# A nanobody interface with a lysozyme inhibitor from Alkalicaulis satelles

## The starting design

The target is a lysozyme inhibitor from Alkalicaulis satelles, possibly a single domain of the protein, and the binder is a 118-residue nanobody (VHH).

Target sequence: MLAACGEREPNADLPPTAPANPFAEAELHRFVCGELEVNARFIEDRARLEADSQTIDLIQVEAASGARYEAAGDPLTVFWSQGDEASLTLSGESYPECQRVSGE

Starting design: QVQLQESGGGLVQAGGSLRLSCAASGSLSDFRVSGWYRQAPGKEREFVAAIKNDGSTYYADSVKGRFTISRDNAKNTVYLQMNSLKPEDTAVYYCAVMPPDPRDPPYWGQGTQVTVSS

Backbone model:
């Protein structure tokens, strides 16, 4: 990591090489898609999903309605939500319609 | 309902080229994404390449620089040009298209075999 400044607080001027998880303080949103539980966190135009022991990072893209998120390297991995309704496709495999459940 | 038919697979020597085609029964311009996946025996299906309705293209790292995806809307066909083929590219290649409404499931073809011999 760049050692940009010799003498301010020892780590304040250096970019952290291992920053805290940027999603750690983001609000948790829970969905159920059939039997699959999906935990979603959002920050700016990014989303992180945790489902079926996988972690999936997505970026928001334009949508006619609701909020649509796609994996940067695979646009057939898609999460969409509007209100309590959501949909999930993972690597082209679609899941039953998702519904928001209580957060925590 | 859309049906997809892949063609152009076959046996080819390492270093050779193949062009896969995926012909659609409906208009490809009605789909947000068209792409290719592949699956080798005993392995998970993996992403290969995709093209969006705005023309942007996406490639798996393992194929960048060797494979090119393209689409011909007049022929309702998606192509995958595969150059500099390696034995590791041996797989069944599947075409898929995703409708613009994310609540609609993608459509999949039946697959075409590509075998690259050394």
């Amino acid at each position: 990591m760049l050692a940009a400044c010799g003498e301010r607080e020892p780590n304040a001027d250096l970019p952290p090489t291992a920053p805290a998880n940027p999603f750690a303080e983001a609000e948790l949103h829970r969905f159920v898609c059939g039997e699959l539980e999906v935990n979603a966190r959002f920050i700016e135009d990014r989303a992180r999903l945790e489902a079926d022991s996988q972690t999936i990072d997505l970026i928001q893209v334009e949508a006619a309605s609701g909020a649509r998120y796609e994996a940067a390297g695979d646009p057939l991995t898609v999460f969409w939500s509007q209100g309590d309704e959501a949909s999930l496709t993972l690597s082209g495999e679609s899941y039953p319609e998702c519904q928001r459940v209580s957060g925590e | 309902q859309v049906q997809l038919q892949e063609s152009g697979g076959g046996l080819v020597q390492a270093g050779g080229s193949l062009r896969l085609s995926c012909a659609a029964s409906g208009s490809l311009s009605d789909f947000r994404v068209s792409g290719w996946y592949r699956q080798a025996p005993g392995k998970e299906r993996e992403f290969v390449a995709a093209i969006k309705n705005d023309g942007s293209t996406y490639y798996a790292d393992s194929v960048k620089g060797r494979f090119t995806i393209s689409r011909d809307n007049a022929k309702n066909t998606v192509y995958l040009q595969m150059n500099s083929l390696k034995p590791e590219d041996t797989a069944v290649y599947y075409c898929a298209v995703m409708p613009p409404d994310p609540r609609d499931p993608p459509y999949w073809g039946q697959g075409t075999q590509v075998t690259v011999s050394s």

Residues are numbered sequentially along each chain, without an antibody numbering scheme. All structures and effects of sequence changes described here are computed by a structure prediction model, and none is measured.

In the starting design, Arg32 of CDR1 and Lys52 of CDR2 form salt bridges with target Glu70. Binder Val33, Tyr37, Phe47, Ala50 and Tyr58 gather around the target loop containing Asp74, Pro75 and Leu76. CDR3 lies across the target strands bearing Trp80, Glu85, Ser87 and Thr89 and reaches the loop at Gly92, which framework Arg45 and Trp108 also approach. Each step makes one or more replacements in the reference, meaning the best design so far.

## CDR3 and CDR2 contacts

Step 1, A96G + P102K, is predicted to weaken binding greatly. Binder Ala96 only grazes target Leu76, whereas Pro102 rests on target Trp80 and makes a backbone hydrogen bond to target Ser87. The model cannot place the variant with confidence, so its contacts are unknown. Both replacements allow more backbone freedom and may loosen CDR3, but their effects cannot be separated.

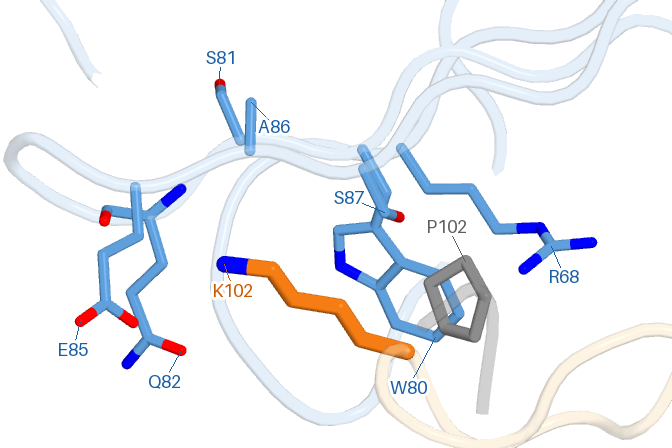
P102K beside target Trp80, Glu85 and Ser87, with the old side chain gray, the new one orange and target residues blue, as in all close-ups. Here and below, any dashes link polar atoms that lie close in one sampled model; some don't hold up in repeat predictions, and the text doesn't count them.

With Y58F + P106E in step 2, predicted binding is sharply reduced. In the reference, Tyr58 lies against target Pro75, and Pro106 against target Thr89 and Gly92. The variant has no reliable pose. Phenylalanine removes only a hydroxyl, while glutamate brings a negative charge toward an acidic target, although neither replacement is tested alone.

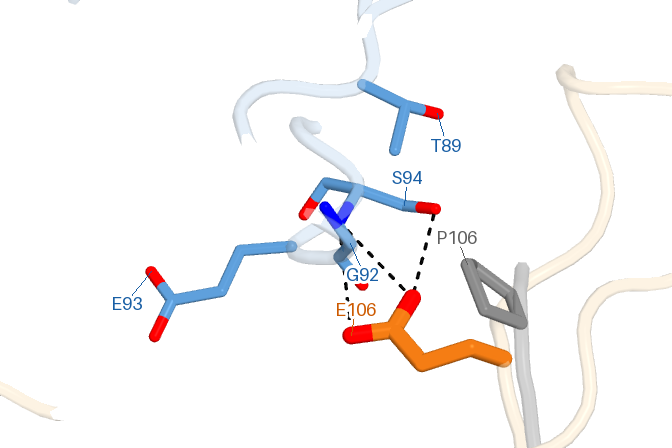
P106E with target Thr89, Gly92, Glu93 and Ser94.

## Around target Glu70 and Pro75

Step 3 introduces R32Q + V33F, and the design is far less likely to bind, by the model. Binder Arg32 pairs with target Glu70 and hydrogen-bonds to the backbone of target Glu62, while Val33 sits against target Pro75 and Leu76. No dependable arrangement emerges for the variant. Glutamine gives up the charge pair and phenylalanine may crowd the target loop, so either could contribute.

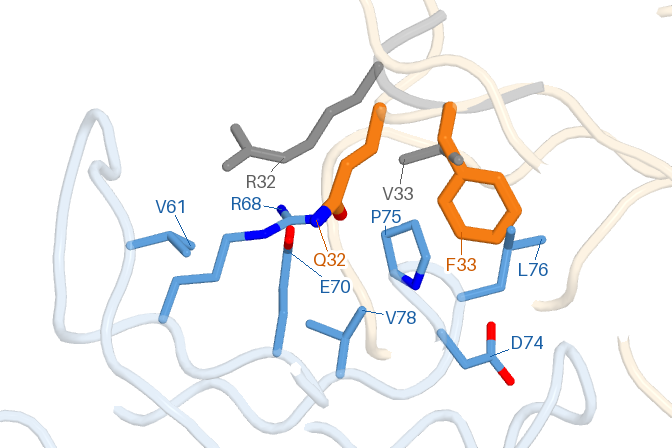
R32Q + V33F, with the variant laid onto the reference's pose, near target Arg68, Glu70, Pro75 and Leu76.

In step 4, R32Y is predicted to strengthen binding. Although the binder's arginine pairs with target Glu70, it also presses against the like-charged target Arg68. Tyrosine lies against both residues and hydrogen-bonds to Glu70, giving up the salt bridge and the bond to target Glu62. A neutral ring with a hydroxyl plausibly suits this mixed-charge patch because it keeps a polar contact without the repulsion. The variant becomes the reference.

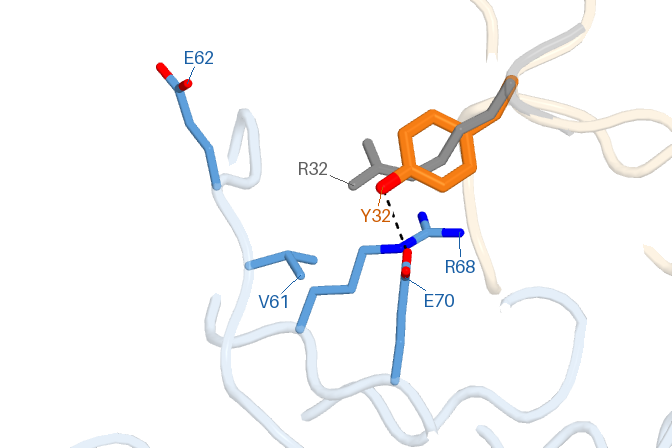
R32Y with target Val61, Glu62, Arg68 and Glu70.

K52R + P102N, in step 5, greatly reduces predicted binding. Binder Lys52 bridges to target Glu70 and touches target Pro75. Arginine preserves that charge in a bulkier group, while asparagine removes the proline ring that meets target Trp80. The pose is too uncertain to interpret, and the loss cannot be assigned to either position.

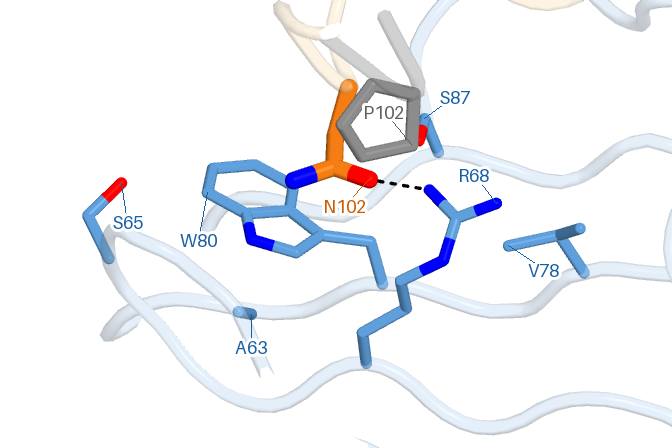
P102N among target Arg68, Val78, Trp80 and Ser87.

Step 6 makes V33L, and predicted binding is reduced. Leucine contacts target Pro75 and Leu76 just as valine does, but the surroundings shift. Binder Ala50 loses target Pro75, and binder Met98 and Pro106 both lose target Thr89, while Phe47 gains a contact with target Gly73. The longer side chain seems to disturb a close fit, despite its similar chemistry.

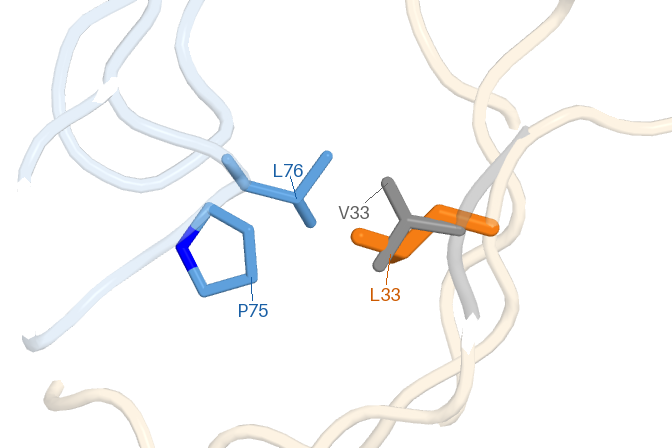
V33L against target Pro75 and Leu76.

## CDR3 along the target strands and the Gly92 loop

R103S, in step 7, is predicted to weaken binding severely. Binder Arg103 does two jobs, lying against target Trp80 and forming a salt bridge with target Glu85. Serine is uncharged and probably too short for either, and the model finds no convincing placement for the variant. Because this replacement is made alone, it points directly to the importance of the arginine.

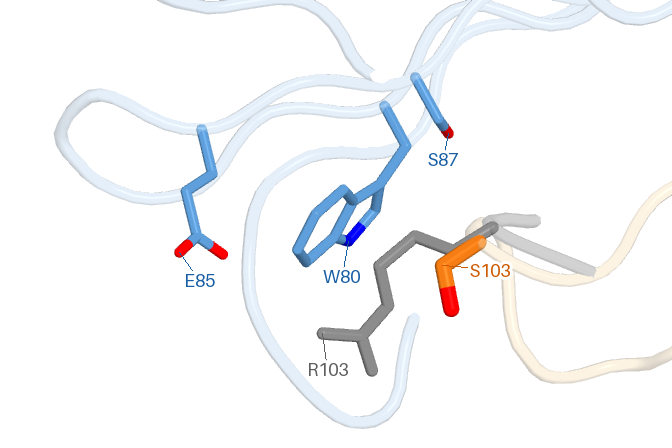
R103S with target Trp80, Glu85 and Ser87.

With P105K + P106T in step 8, predicted binding is improved. Binder position 105 only brushes target Ser94, whether proline or lysine. At position 106, threonine gives up proline's contact with target Thr89 but stays against target Gly92. It also hydrogen-bonds to the Gly92 backbone and, through its own backbone, to target Ser94.

Unlike proline, threonine has both a hydroxyl and a backbone NH to offer an exposed loop. The new bonds are a plausible source of the gain, but lysine's charge may also help against an acidic target, and neither replacement is isolated. Both are carried into the reference.

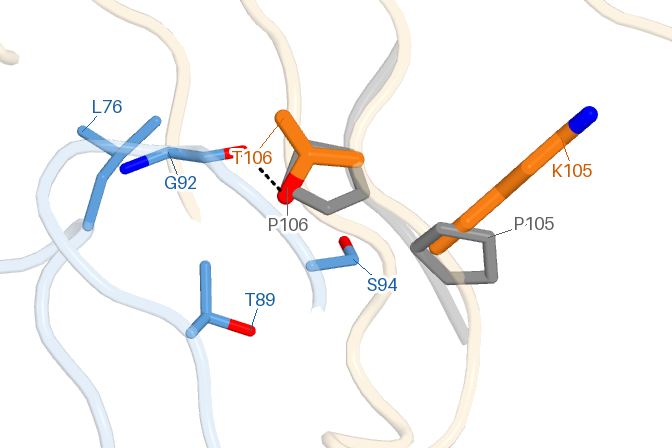
P105K + P106T with target Leu76, Thr89, Gly92 and Ser94.

Step 9, R103H + T106N, leaves the design much less likely to bind, by the model. Binder His103 still meets target Trp80, but a hydrogen bond takes the place of the salt bridge to target Glu85. Asn106 keeps the bonds to target Gly92 and Ser94 while losing the close packing on Gly92, which binder Tyr37 now touches. Binder Pro100 also loses its backbone bond to target Arg68. The missing positive charge is a reasonable suspect, though asparagine may share the cost.

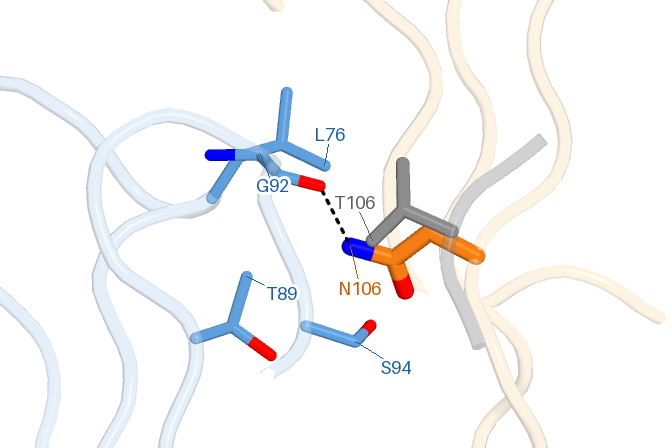
T106N with target Leu76, Thr89, Gly92 and Ser94.

In step 10, A96E is predicted to weaken binding. Where the binder's alanine scarcely reaches target Leu76, glutamate presses on both Leu76 and Gly92. Binder Tyr37 gains a contact with target Gly92 and Thr106 a further bond to target Ser94, but Thr106 no longer packs against Gly92, and Phe47 loses target Pro75. A carboxylate beside a leucine, with no positive partner, probably costs more than the added contacts return.

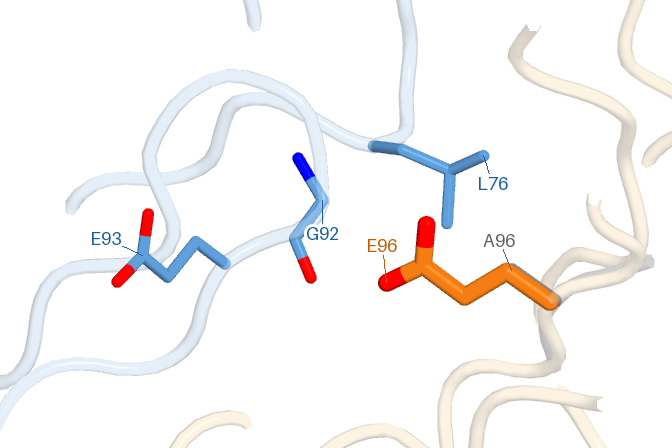
A96E with target Leu76, Gly92 and Glu93.

Predicted binding is strongly reduced by R103F + K105Y in step 11. Binder Phe103 leaves target Trp80 and lies against target Glu85, Ala86, Ser87 and Glu97, where it cannot form a salt bridge. Tyr105 settles on target Ser94 and Tyr95, and Thr106 adds a bond to Ser94. Farther away, binder Tyr32 loses its packing on target Glu70, and Pro100 its bond to target Arg68. The new aromatic contacts apparently do not compensate for these losses.

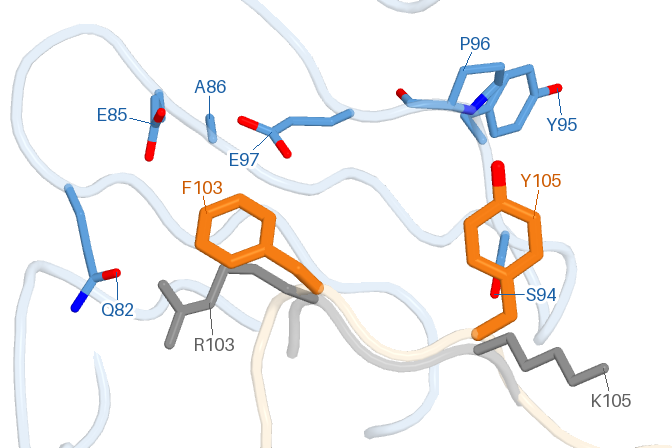
R103F + K105Y near target Glu85, Ala86, Ser94, Tyr95 and Glu97.

Step 12 makes P102D, which is predicted to weaken binding markedly. Aspartate hardly reaches target Trp80 and lacks proline's backbone bond to target Ser87. The disruption spreads to its binder neighbors: Pro100 loses its bond to target Arg68, and Arg103 loses both target Trp80 and Glu85. This suggests that proline holds the tip of CDR3 in a shape that presents these residues, although aspartate's negative charge may add to the effect.

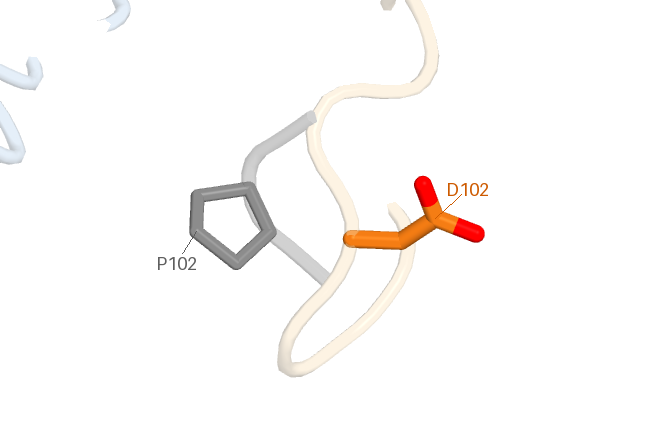
P102D, with the old binder laid onto the new pose and no target residue close enough to be drawn.

## CDR1 and CDR2 at the charged patch and the Pro75 loop

Y32R + V33D, in step 13, makes the design less likely to bind, by the model. Binder Arg32 recovers its original contacts, including the unfavorable closeness to target Arg68. Asp33 forms a salt bridge with that arginine, but it also approaches the like-charged target Glu70 and keeps only Leu76 of valine's two partners. Each new charge thus meets both attraction and repulsion. Since the pair also undoes step 4, the cost of aspartate itself is uncertain.

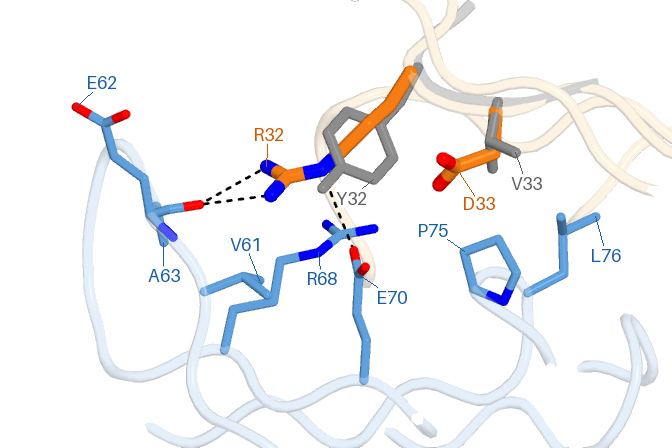
Y32R + V33D near target Glu62, Arg68, Glu70, Pro75 and Leu76.

With Y58D in step 14, predicted binding is reduced. The binder's aspartate still touches target Pro75, and Phe47 gains a contact with target Gly73, so no lost contact accounts for the result. An aromatic ring may simply cover a proline better than a small carboxylate does.

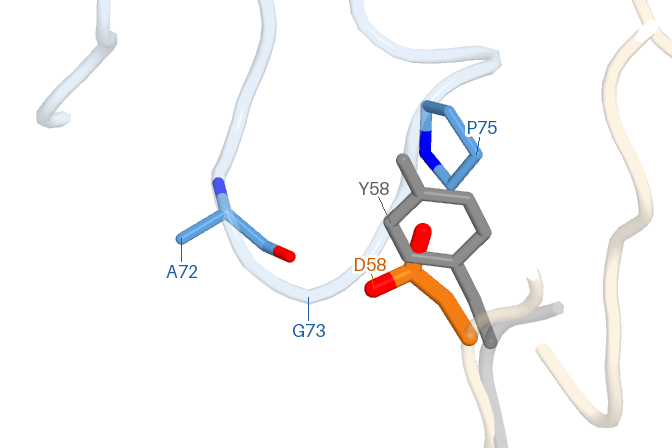
Y58D with target Ala72, Gly73 and Pro75.

In step 15, K52E is predicted to weaken binding greatly. The binder residue stays against target Pro75, but its salt bridge with target Glu70 becomes a close approach of two negative charges. No other contact changes, which makes charge reversal the likely explanation.

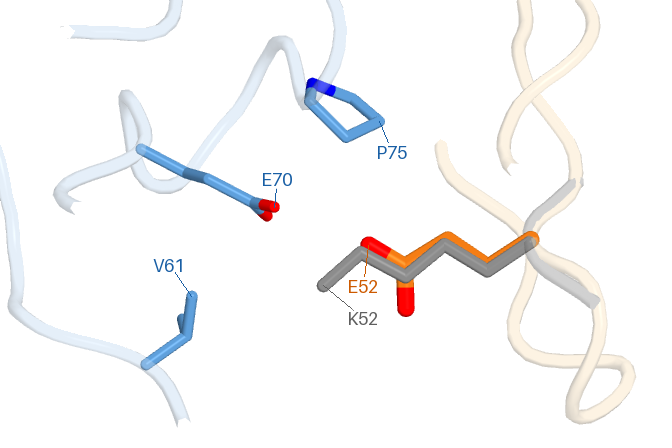
K52E with target Val61, Glu70 and Pro75.

## CDR3 and position 58 of CDR2

Step 16 introduces R103W + K105T, and predicted binding is sharply reduced. Binder Trp103 hydrogen-bonds to target Gln82 and lies against target Glu85, Ala86, Ser87 and Glu97, while Thr105 bonds to target Ser94. Arginine's salt bridge and its contact with target Trp80 are gone, as is the bond from binder Pro100 to target Arg68. The pattern resembles step 11 and suggests that bulk cannot stand in for arginine, though both steps also remove Lys105.

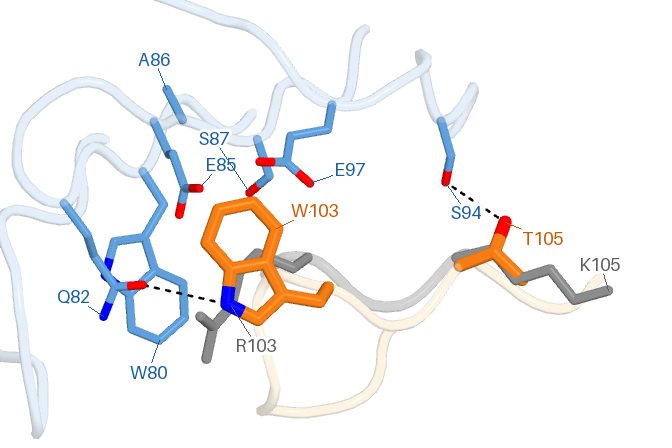
R103W + K105T near target Trp80, Gln82, Glu85, Ser94 and Glu97.

A96P, in step 17, leaves predicted binding essentially unchanged. Proline makes fuller contact with target Leu76 than alanine does, and binder Lys105 moves against target Ser94. The position appears to tolerate a compact nonpolar residue without benefiting from the extra contact. The reference keeps Ala96.

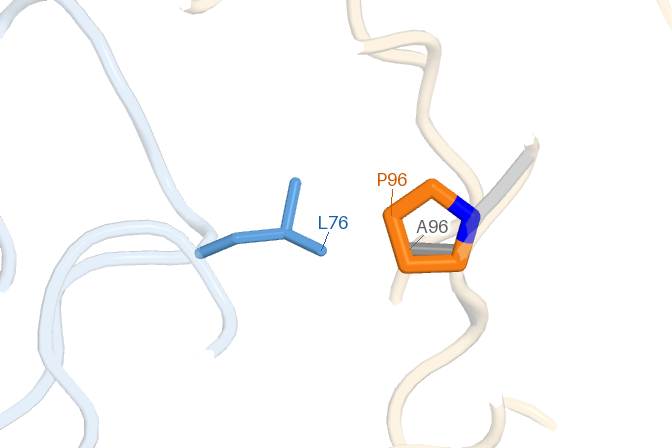
A96P beside target Leu76.

With Y58V + P102G in step 18, the design is far less likely to bind, by the model. Binder Val58 retains target Pro75 and adds Gly73, and Thr106 gains a bond to target Ser94. Gly102 preserves the backbone bond to target Ser87 but has no side chain to set against Trp80. Losing that contact and proline's rigidity would fit the other results at position 102, although removing the ring at position 58 may also matter.

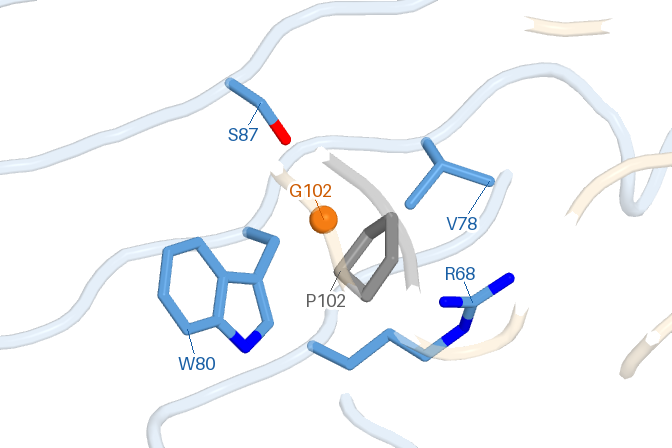
P102G with target Arg68, Val78, Trp80 and Ser87.

## What the target favors in a binder

The best design is the reference from step 8, carrying R32Y + P105K + P106T. Its predicted binding is greatly improved over the start, and the model places it on the target with confidence.

Final design: QVQLQESGGGLVQAGGSLRLSCAASGSLSDFYVSGWYRQAPGKEREFVAAIKNDGSTYYADSVKGRFTISRDNAKNTVYLQMNSLKPEDTAVYYCAVMPPDPRDKTYWGQGTQVTVSS

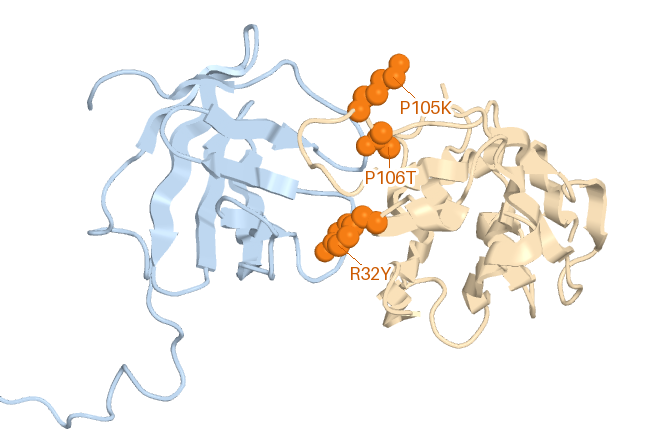
The whole final complex, with the target pale blue, the binder pale orange and the side chains that differ from the start as orange spheres.

On the target strands, the predictions favor binder Pro102 against Trp80, followed by Arg103, which reaches both Trp80 and Glu85. Every variant that changes either residue has much weaker predicted binding, including a single replacement at each. Beside target Arg68 and Glu70, they favor a neutral, hydrogen-bonding tyrosine at binder position 32 and a positive lysine at 52.

Around target Pro75 and Leu76, the preference is for a close, largely nonpolar fit, with compact valine at binder position 33, tyrosine at 58, and alanine or proline at 96. Binder Tyr37, Phe47, Ala50, Met98, Pro100 and Trp108 also support the interface but are never varied. At the target's Gly92 loop, the model favors Thr106, which hydrogen-bonds to the loop, together with Lys105.

The predictions argue against acidic residues at binder positions 52, 58, 96 and 102, extra bulk at 33, and trading the charge pair at 103 for broader aromatic contact.